The target was a bacterial ACT domain-containing protein. Its site spanned several beta strands, the adjoining loops and part of a helix.

Target sequence: MAIEKQFSVFVQNKVGSLGELCTLFAKEQINIKAISIIDDLEWGIVKLVVDNPDKARDALHSLGLMYGESQVLTVEVGNRPGALADLASRLASKKINIEQAFATASGDGSLLILSTTDDKKANSLLEAR

Starting nanobody sequence: QWQLVESGGGLVQAGGSLRLSCTASGFTFSTALLGWYRQTAGNEREWVAFINRRGLIDYADSVKGRFTISRDNAKNTVYLQMNSLKPEDTAVYYCAAQGGEGGGPIHWGQGTPVTVSS

Folding the sequences together gives this model.
């Protein structure tokens, strides 16, 4: 598990806009590790975790898009009932609130993307396992 | 030409509040994507918040729950209400705007300094 960069990118909600972003990332050999999309009528938010944040930053700059960077925690969780519940309970026991979470499949389990009220403390707590 | 003017910065003690304003002219404000960034000495500008024409909002993790972005299209003004300020919020705060169609370039204000003392 690690503390990684998340990009929050405003993308015009028109046919092809997301595709243009993804095509540029592919051309620059940037893998998207996780993606979450919040759609809206004119401008949507695309949240991205990538394998090469420096290249992604350059690509986003070249497209002239407004974007932000934030910190997220990436956590591998086992493929068993209760694995996520155990993680959430451990964070709650230390008064750490989960503000954003999404997951993707990863090998035999899942990769969880978290934004919390204290990512460094959460990372230290979860790394002790 | 787009013009953006920030105001409302200043010196405040930790735990205090400030409200930043950014007044715009020379463009159609009501359709613009608006944001706030901040910059500390020796660092790149850091995103703080965005708001689009329909009120879709996002915040940097470091300010969620403490800062509120809003827009008043009748006054061509975007606001940043900053509550529960911490010394790490000390920065020059910049207003940013981008047009709705085709993206266009990002337009920046000149910045308003905010200092949060312990």
């Amino acid at each position: 598990m690690a503390i990684e960069k998340q990009f929050s990118v405003f993308v015009q909600n028109k046919v092809g806009s997301l595709g243009e972003l993804c095509t540029l990332f592919a051309k620059e050999q940037i893998n998207i590790k996780a993606i979450s999309i919040i759609d809206d009528l004119e401008w949507g938010i695309v949240k991205l975790v990538v394998d090469n944040p420096d290249k992604a930053r350059d690509a986003l700059h070249s497209l002239g898009l407004m974007y932000g960077e934030s910190q997220v925690l990436t956590v591998e969780v086992g493929n068993r009932p209760g694995a996520l519940a155990d993680l959430a309970s451990r964070l709650a026991s230390k008064k750490i609130n989960i503000e954003q979470a999404f997951a993707t499949a990863s090998g035999d389990g899942s990769l969880l993307i978290l934004s919390t009220t204290d990512d460094k403390k959460a990372n230290s707590l979860l790394e002790a396992r | 030409q787009w013009q953006l003017v920030e105001s409302g910065g200043g010196l405040v003690q930790a735990g205090g509040s400030l409200r930043l304003s950014c007044t715009a002219s020379g463009f159609t404000f009501s359709t613009a994507l608006l944001g706030w960034y901040r910059q500390t000495a020796g660092n790149e500008r850091e995103w703080v918040a965005f708001i689009n024409r329909r009120g879709l909002i996002d915040y940097a993790d470091s300010v969620k729950g403490r800062f509120t972005i809003s827009r008043d299209n009748a006054k061509n003004t975007v606001y940043l209400q900053m509550n529960s300020l911490k010394p790490e919020d000390t920065a020059v705060y910049y207003c940013a705007a981008q047009g709705g169609e085709g993206g266009g370039p990002i337009h920046w204000g000149q910045g308003t300094p905010v200092t949060v003392s312990s």

All structures were predicted, and each effect on binding was judged from the modelled interface rather than measured. Numbering runs sequentially along each chain, and residues belong to the nanobody unless marked as the target's.

The first candidate changed Arg53 to Asn and Leu56 to Val in CDR2, and Gly102 to Ala in CDR3. Arg53 had formed a salt bridge with target Glu42, Leu56 lay against target Ile38 and Ile45, and Gly102 grazed target Gln12. The ranking hardly moved, and the start remained the current lead. New backbone hydrogen bonds to target Gln12 may have offset the loss of the salt bridge and of contact with target Ile38.

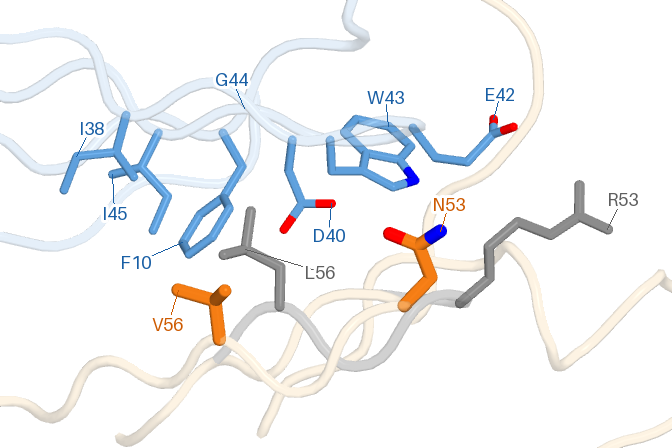
Leu56 to Val and Arg53 to Asn near target Ile38, Glu42 and Ile45, with old side chains gray, new ones orange and target residues blue. Throughout, dashed lines are the polar contacts of just the one model drawn; some don't hold up in repeat predictions, and the text doesn't count them.

Gly100 to Asn altered a CDR3 residue whose backbone hydrogen-bonded to target Gln12. Predicted affinity was about the same. The amide added hydrogen bonds to target Gln12 and Glu42, perhaps only repaying the cost of shedding water.

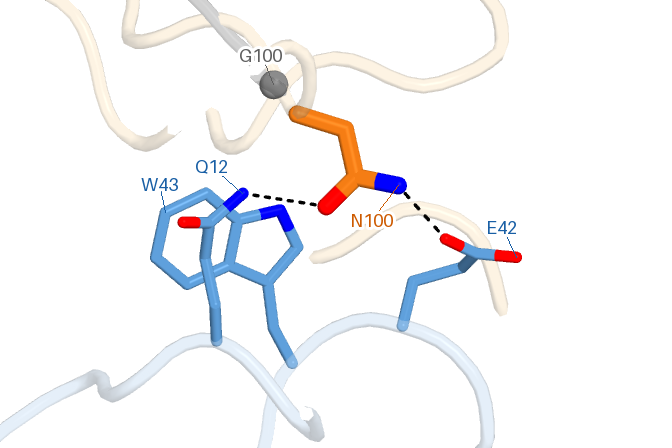
Gly100 to Asn with target Gln12, Glu42 and Trp43.

In CDR1, Gly35 to Tyr replaced a residue that just brushed target Met66. This candidate ranked worse. It could not be placed reliably on the target, possibly because the ring had too little room.

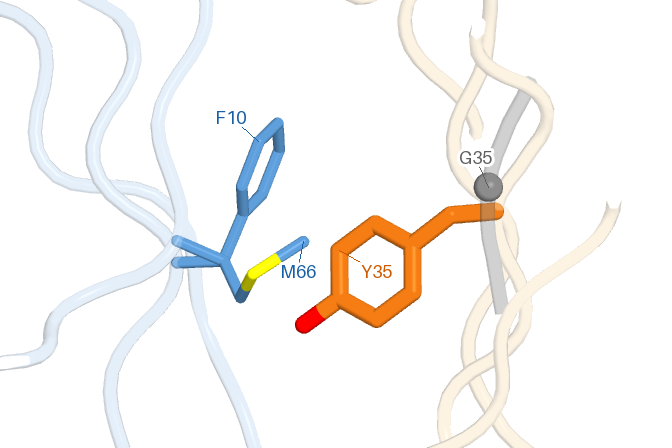
Gly35 to Tyr near target Phe10 and Met66.

Next came Arg54 to Ile, where arginine had rested against target Leu41. No real effect on binding was expected. Isoleucine leaned on target Asp40 instead, suggesting that the positive charge was dispensable.

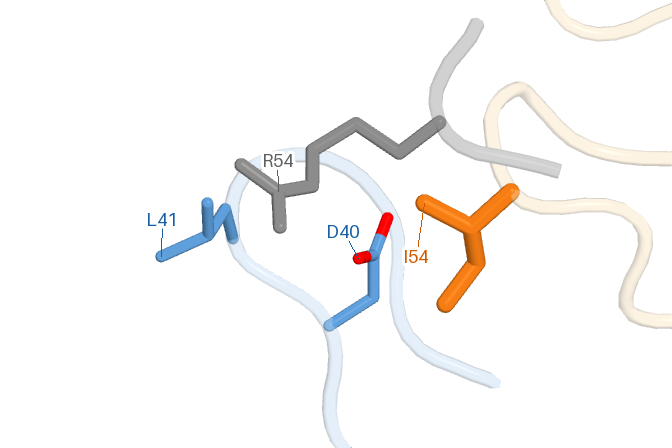
Arg54 to Ile beside target Asp40 and Leu41.

Arg53 to Asp reversed the charge of the residue paired with target Glu42. Predicted affinity was higher, and this became the current lead. Aspartate hydrogen-bonded to the backbone of target Glu42 and Trp43, while Thr31 gained contact with target Glu42 and Asn52 with target Phe10. A short acceptor for backbone amides apparently suited this turn better than a long, flexible salt bridge.

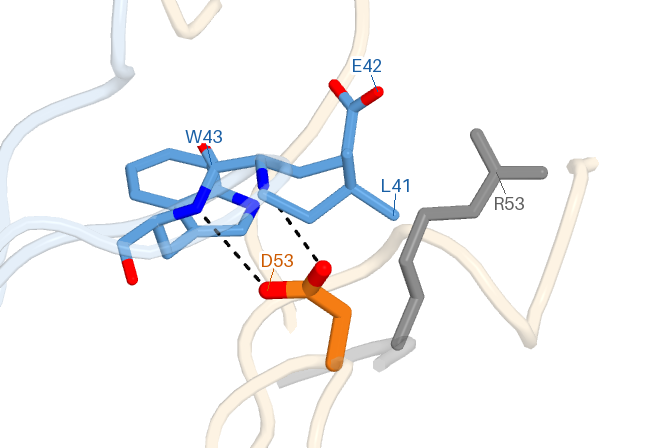
Arg53 to Asp with target Leu41, Glu42 and Trp43.

Asp53 to Thr was paired with Gly100 to Pro, changing both that acceptor and a glycine bonded to target Gln12. The pair was expected to hurt. Proline retained a backbone hydrogen bond, but threonine scarcely reached target Glu42 and Trp43. Either the lost bonds or a stiffer CDR3 could have been responsible.

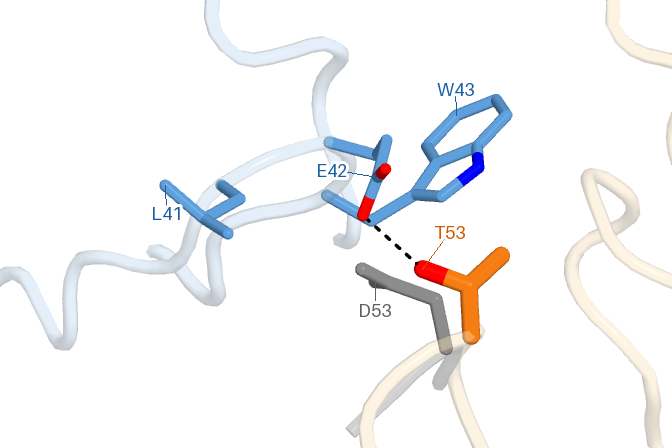
Asp53 to Thr with target Leu41, Glu42 and Trp43.

Another candidate combined Phe50 to Tyr with Asp53 to Tyr. Phe50 had nestled against target Phe10, Met66 and Tyr67, while Asp53 held the target's turn. It ranked far worse, and no dependable complex emerged. A hydroxyl in a hydrophobic patch and excess bulk at the turn were both plausible causes.

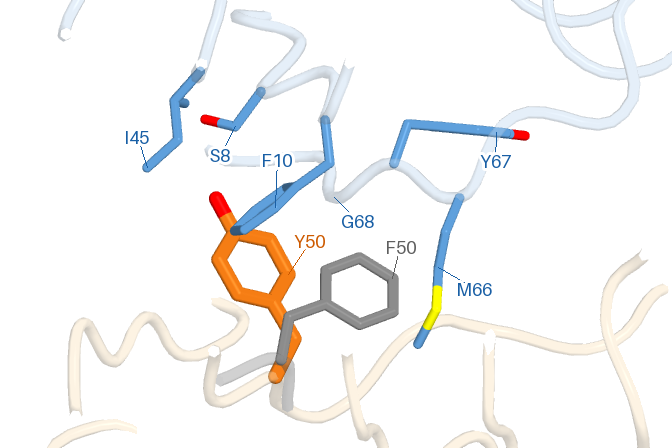
Phe50 to Tyr among target Phe10, Met66 and Tyr67.

Leu34 to Pro came with Gln98 to Met. Leu34 had only skimmed target Met66, whereas Gln98 contacted target Trp43 and Met66 and hydrogen-bonded to the backbone of target Gly64. The mutations were expected to reduce affinity. Methionine lay against target Trp43, Leu65 and Met66 without that bond, and Asn52 lost contact with target Phe10. Proline may also have distorted the end of CDR1.

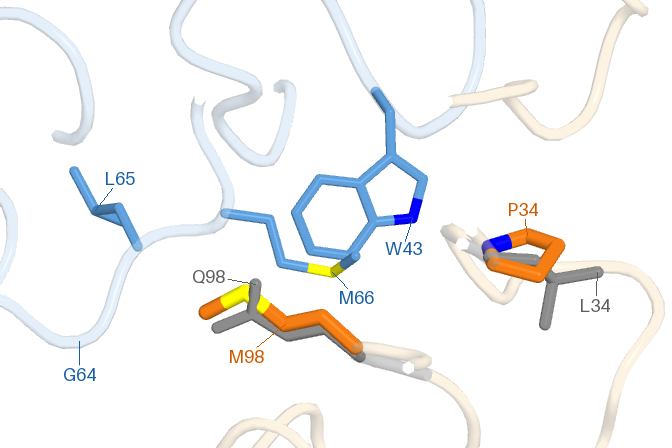
Gln98 to Met and Leu34 to Pro near target Trp43, Gly64 and Met66.

Glu101 to Asp and Gly102 to Ser changed residues at the fringe of target Gln12, the glycine also grazing target Lys14. The candidate ranked about level with the current lead and was not kept. Neither new side chain engaged the target firmly, and Gly100 lost its bond to target Gln12 at no evident cost.

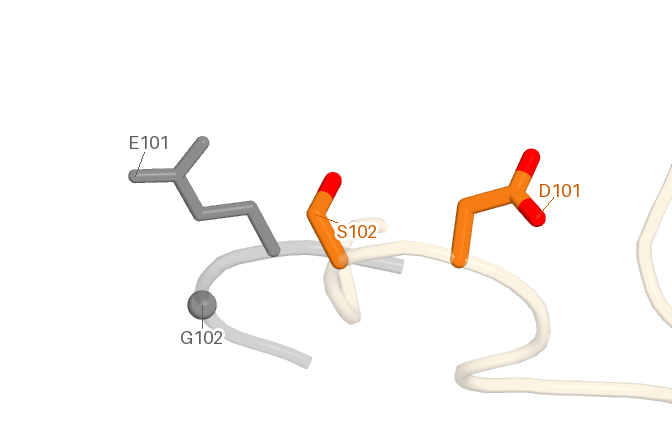
Gly102 to Ser and Glu101 to Asp, with the old binder laid onto the new pose and no target residue close enough to draw.

Asn52 to Ser was tried with Gly103 to Gln. Asn52 had touched target Phe10 and hydrogen-bonded to target Asp40 and the backbone of target Trp43; Gly103 bonded to target Gln12. Together they were expected to enhance affinity, and both were carried forward. Serine settled against target Trp43, while glutamine bonded to the backbone of target Phe10 and Gln12 and lay along target Val11 and Trp43. Asp53 traded its bond to target Trp43 for packing. A closer CDR2 fit and longer CDR3 reach may both have contributed.

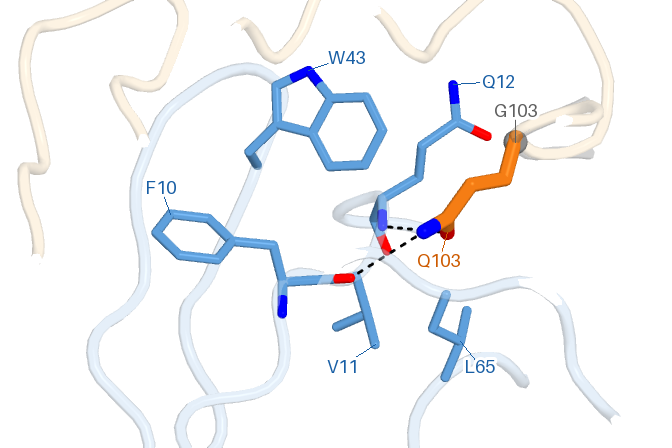
Gly103 to Gln with target Phe10, Val11, Gln12 and Trp43.

Three CDR3 mutations followed: Gly100 to Asn, Gly102 to Arg and Gly104 to Ser. Gly100 had bonded to target Gln12, Gly102 brushed target Gln12 and Lys14, and Gly104 grazed target Gly64. The candidate ranked better and became the current lead. Arg102 formed a salt bridge with target Glu20, bonded to the backbone of target Val15 and lay across target Lys14 and Gly16. Asn100 bonded to target Glu42, Gln103 shifted to target Glu20, and Ser104 stayed peripheral. Since Asn100 alone had been neutral, reaching the helix was a plausible explanation, although arginine was never tested alone.

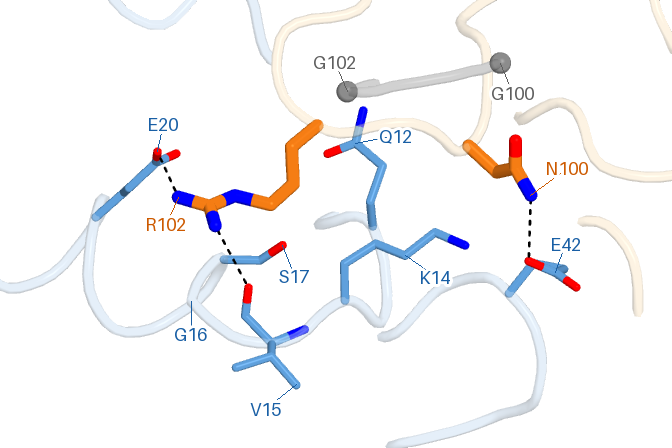
Gly102 to Arg and Gly100 to Asn with target Lys14, Val15, Glu20 and Glu42.

Ala97 to Val altered a residue in marginal contact with target Met66. Predicted affinity was far lower. The model found no trustworthy binding arrangement, perhaps because a branched side chain crowded the base of CDR3.

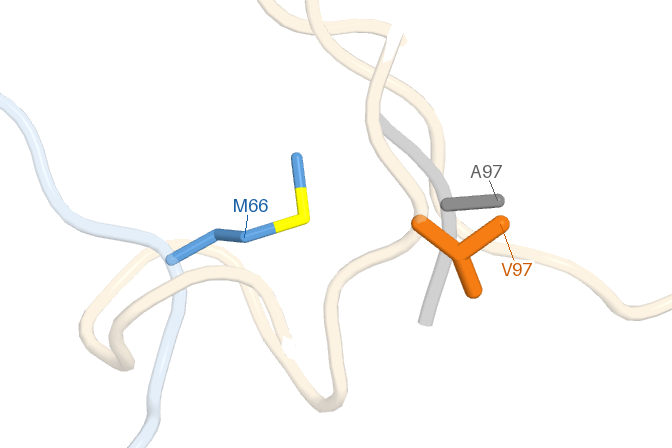
Ala97 to Val near target Met66, with the variant laid onto the earlier pose.

Phe50 to Leu, Asp53 to Lys and Gly99 to Ser were made together. The old residues had engaged, respectively, the patch around target Phe10, the backbone of target Glu42, and target Gln12. This set was expected to hurt badly. Leucine and serine kept the same partners, lysine swapped the backbone bond for a salt bridge, and Asn100 lost its bond to target Glu42. Poorer filling of the patch or a displaced CDR2 might explain the drop, though the contacts hardly accounted for its size.

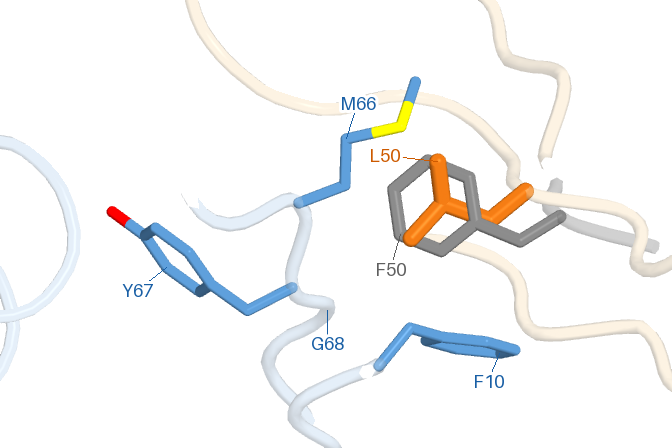
Phe50 to Leu among target Phe10, Met66 and Tyr67.

Ile106 to Leu reshaped a side chain resting on target Gly64 and Met66. The candidate ranked far worse. Of those partners, leucine kept only target Met66, and Asp58, Gly99 and Arg102 also lost contacts. The branching of isoleucine probably helped position CDR3.

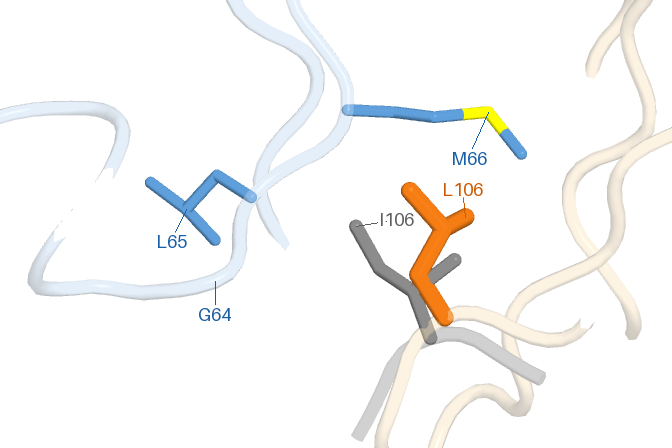
Ile106 to Leu beside target Gly64, Leu65 and Met66.

Leu33 to Val was combined with Asp53 to Asn and Leu56 to Thr. Leu33 had contacted target Phe10, Trp43 and Met66, Asp53 the backbone of target Glu42, and Leu56 target Ile38, Asp40 and Ile45. Predicted affinity was lower. Valine kept its partners, asparagine bonded to target Glu42 but no longer to its backbone, and threonine bonded to target Asp40 while losing target Ile38. Reduced hydrophobic burial and the missing backbone bond may have shared the blame.

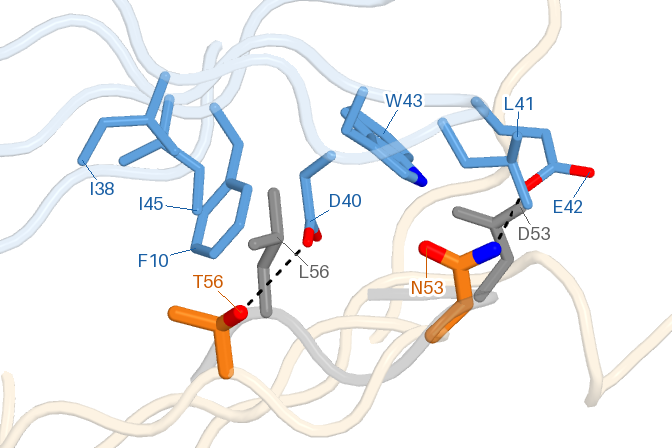
Leu56 to Thr and Asp53 to Asn with target Ile38, Asp40, Glu42 and Ile45.

Asn100 to Val and Arg102 to Ala replaced the partners of target Glu42 and Glu20, respectively. They were expected to reduce affinity. Valine touched target Glu42 and Trp43, but alanine made no lasting contact, and Gln103 also let go of target Glu20. This was consistent with a contribution from the helix contacts.

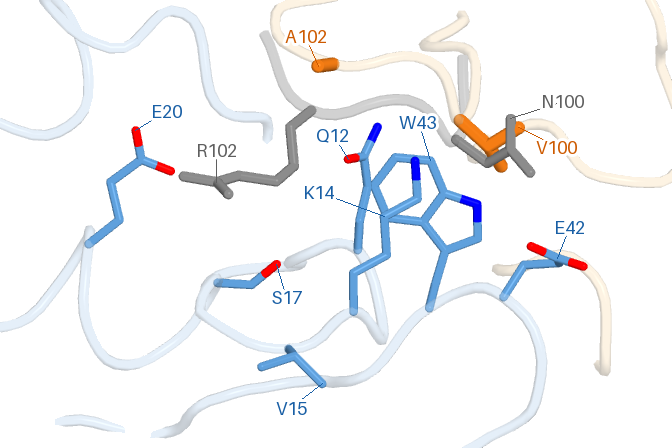
Asn100 to Val and Arg102 to Ala near target Gln12, Glu20, Glu42 and Trp43.

The best design carried Asn52 to Ser, Arg53 to Asp, Gly100 to Asn, Gly102 to Arg, Gly103 to Gln and Gly104 to Ser. It ranked far better than the start, with moderate confidence in its predicted interface.

Final sequence: QWQLVESGGGLVQAGGSLRLSCTASGFTFSTALLGWYRQTAGNEREWVAFISDRGLIDYADSVKGRFTISRDNAKNTVYLQMNSLKPEDTAVYYCAAQGNERQSPIHWGQGTPVTVSS

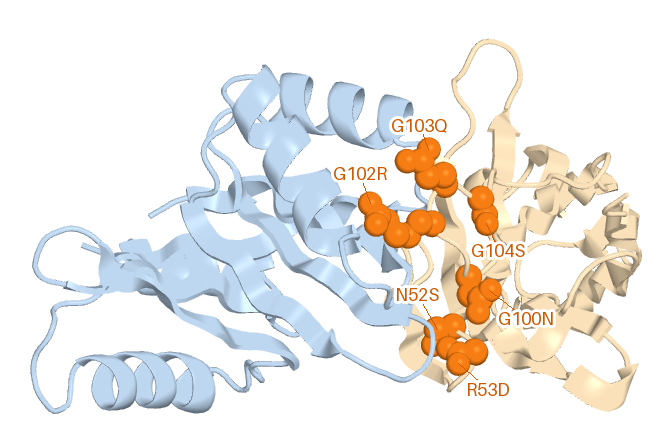
The final complex, with the target pale blue, the nanobody pale orange and side chains differing from the start as orange spheres.

The predictions favored a hydrophobic center, with Leu33, Phe50 and Ile106 covering the patch around target Phe10 and Met66, and Leu56 beside target Ile38 and Ile45. Around it they favored polar side chains that met the target's backbone, notably Asp53 at target Glu42 and probably Gln98 at target Gly64. A small Ser52, Asn100, and the long Arg102 and Gln103 reaching target Glu20 were supported only in combinations. Positions 54 and 101 tolerated the substitutions tried. The predictions argued against added bulk at 35 or 97 and leucine at 106, and, less directly, against replacing Phe50 or Asp53 or placing proline at 34.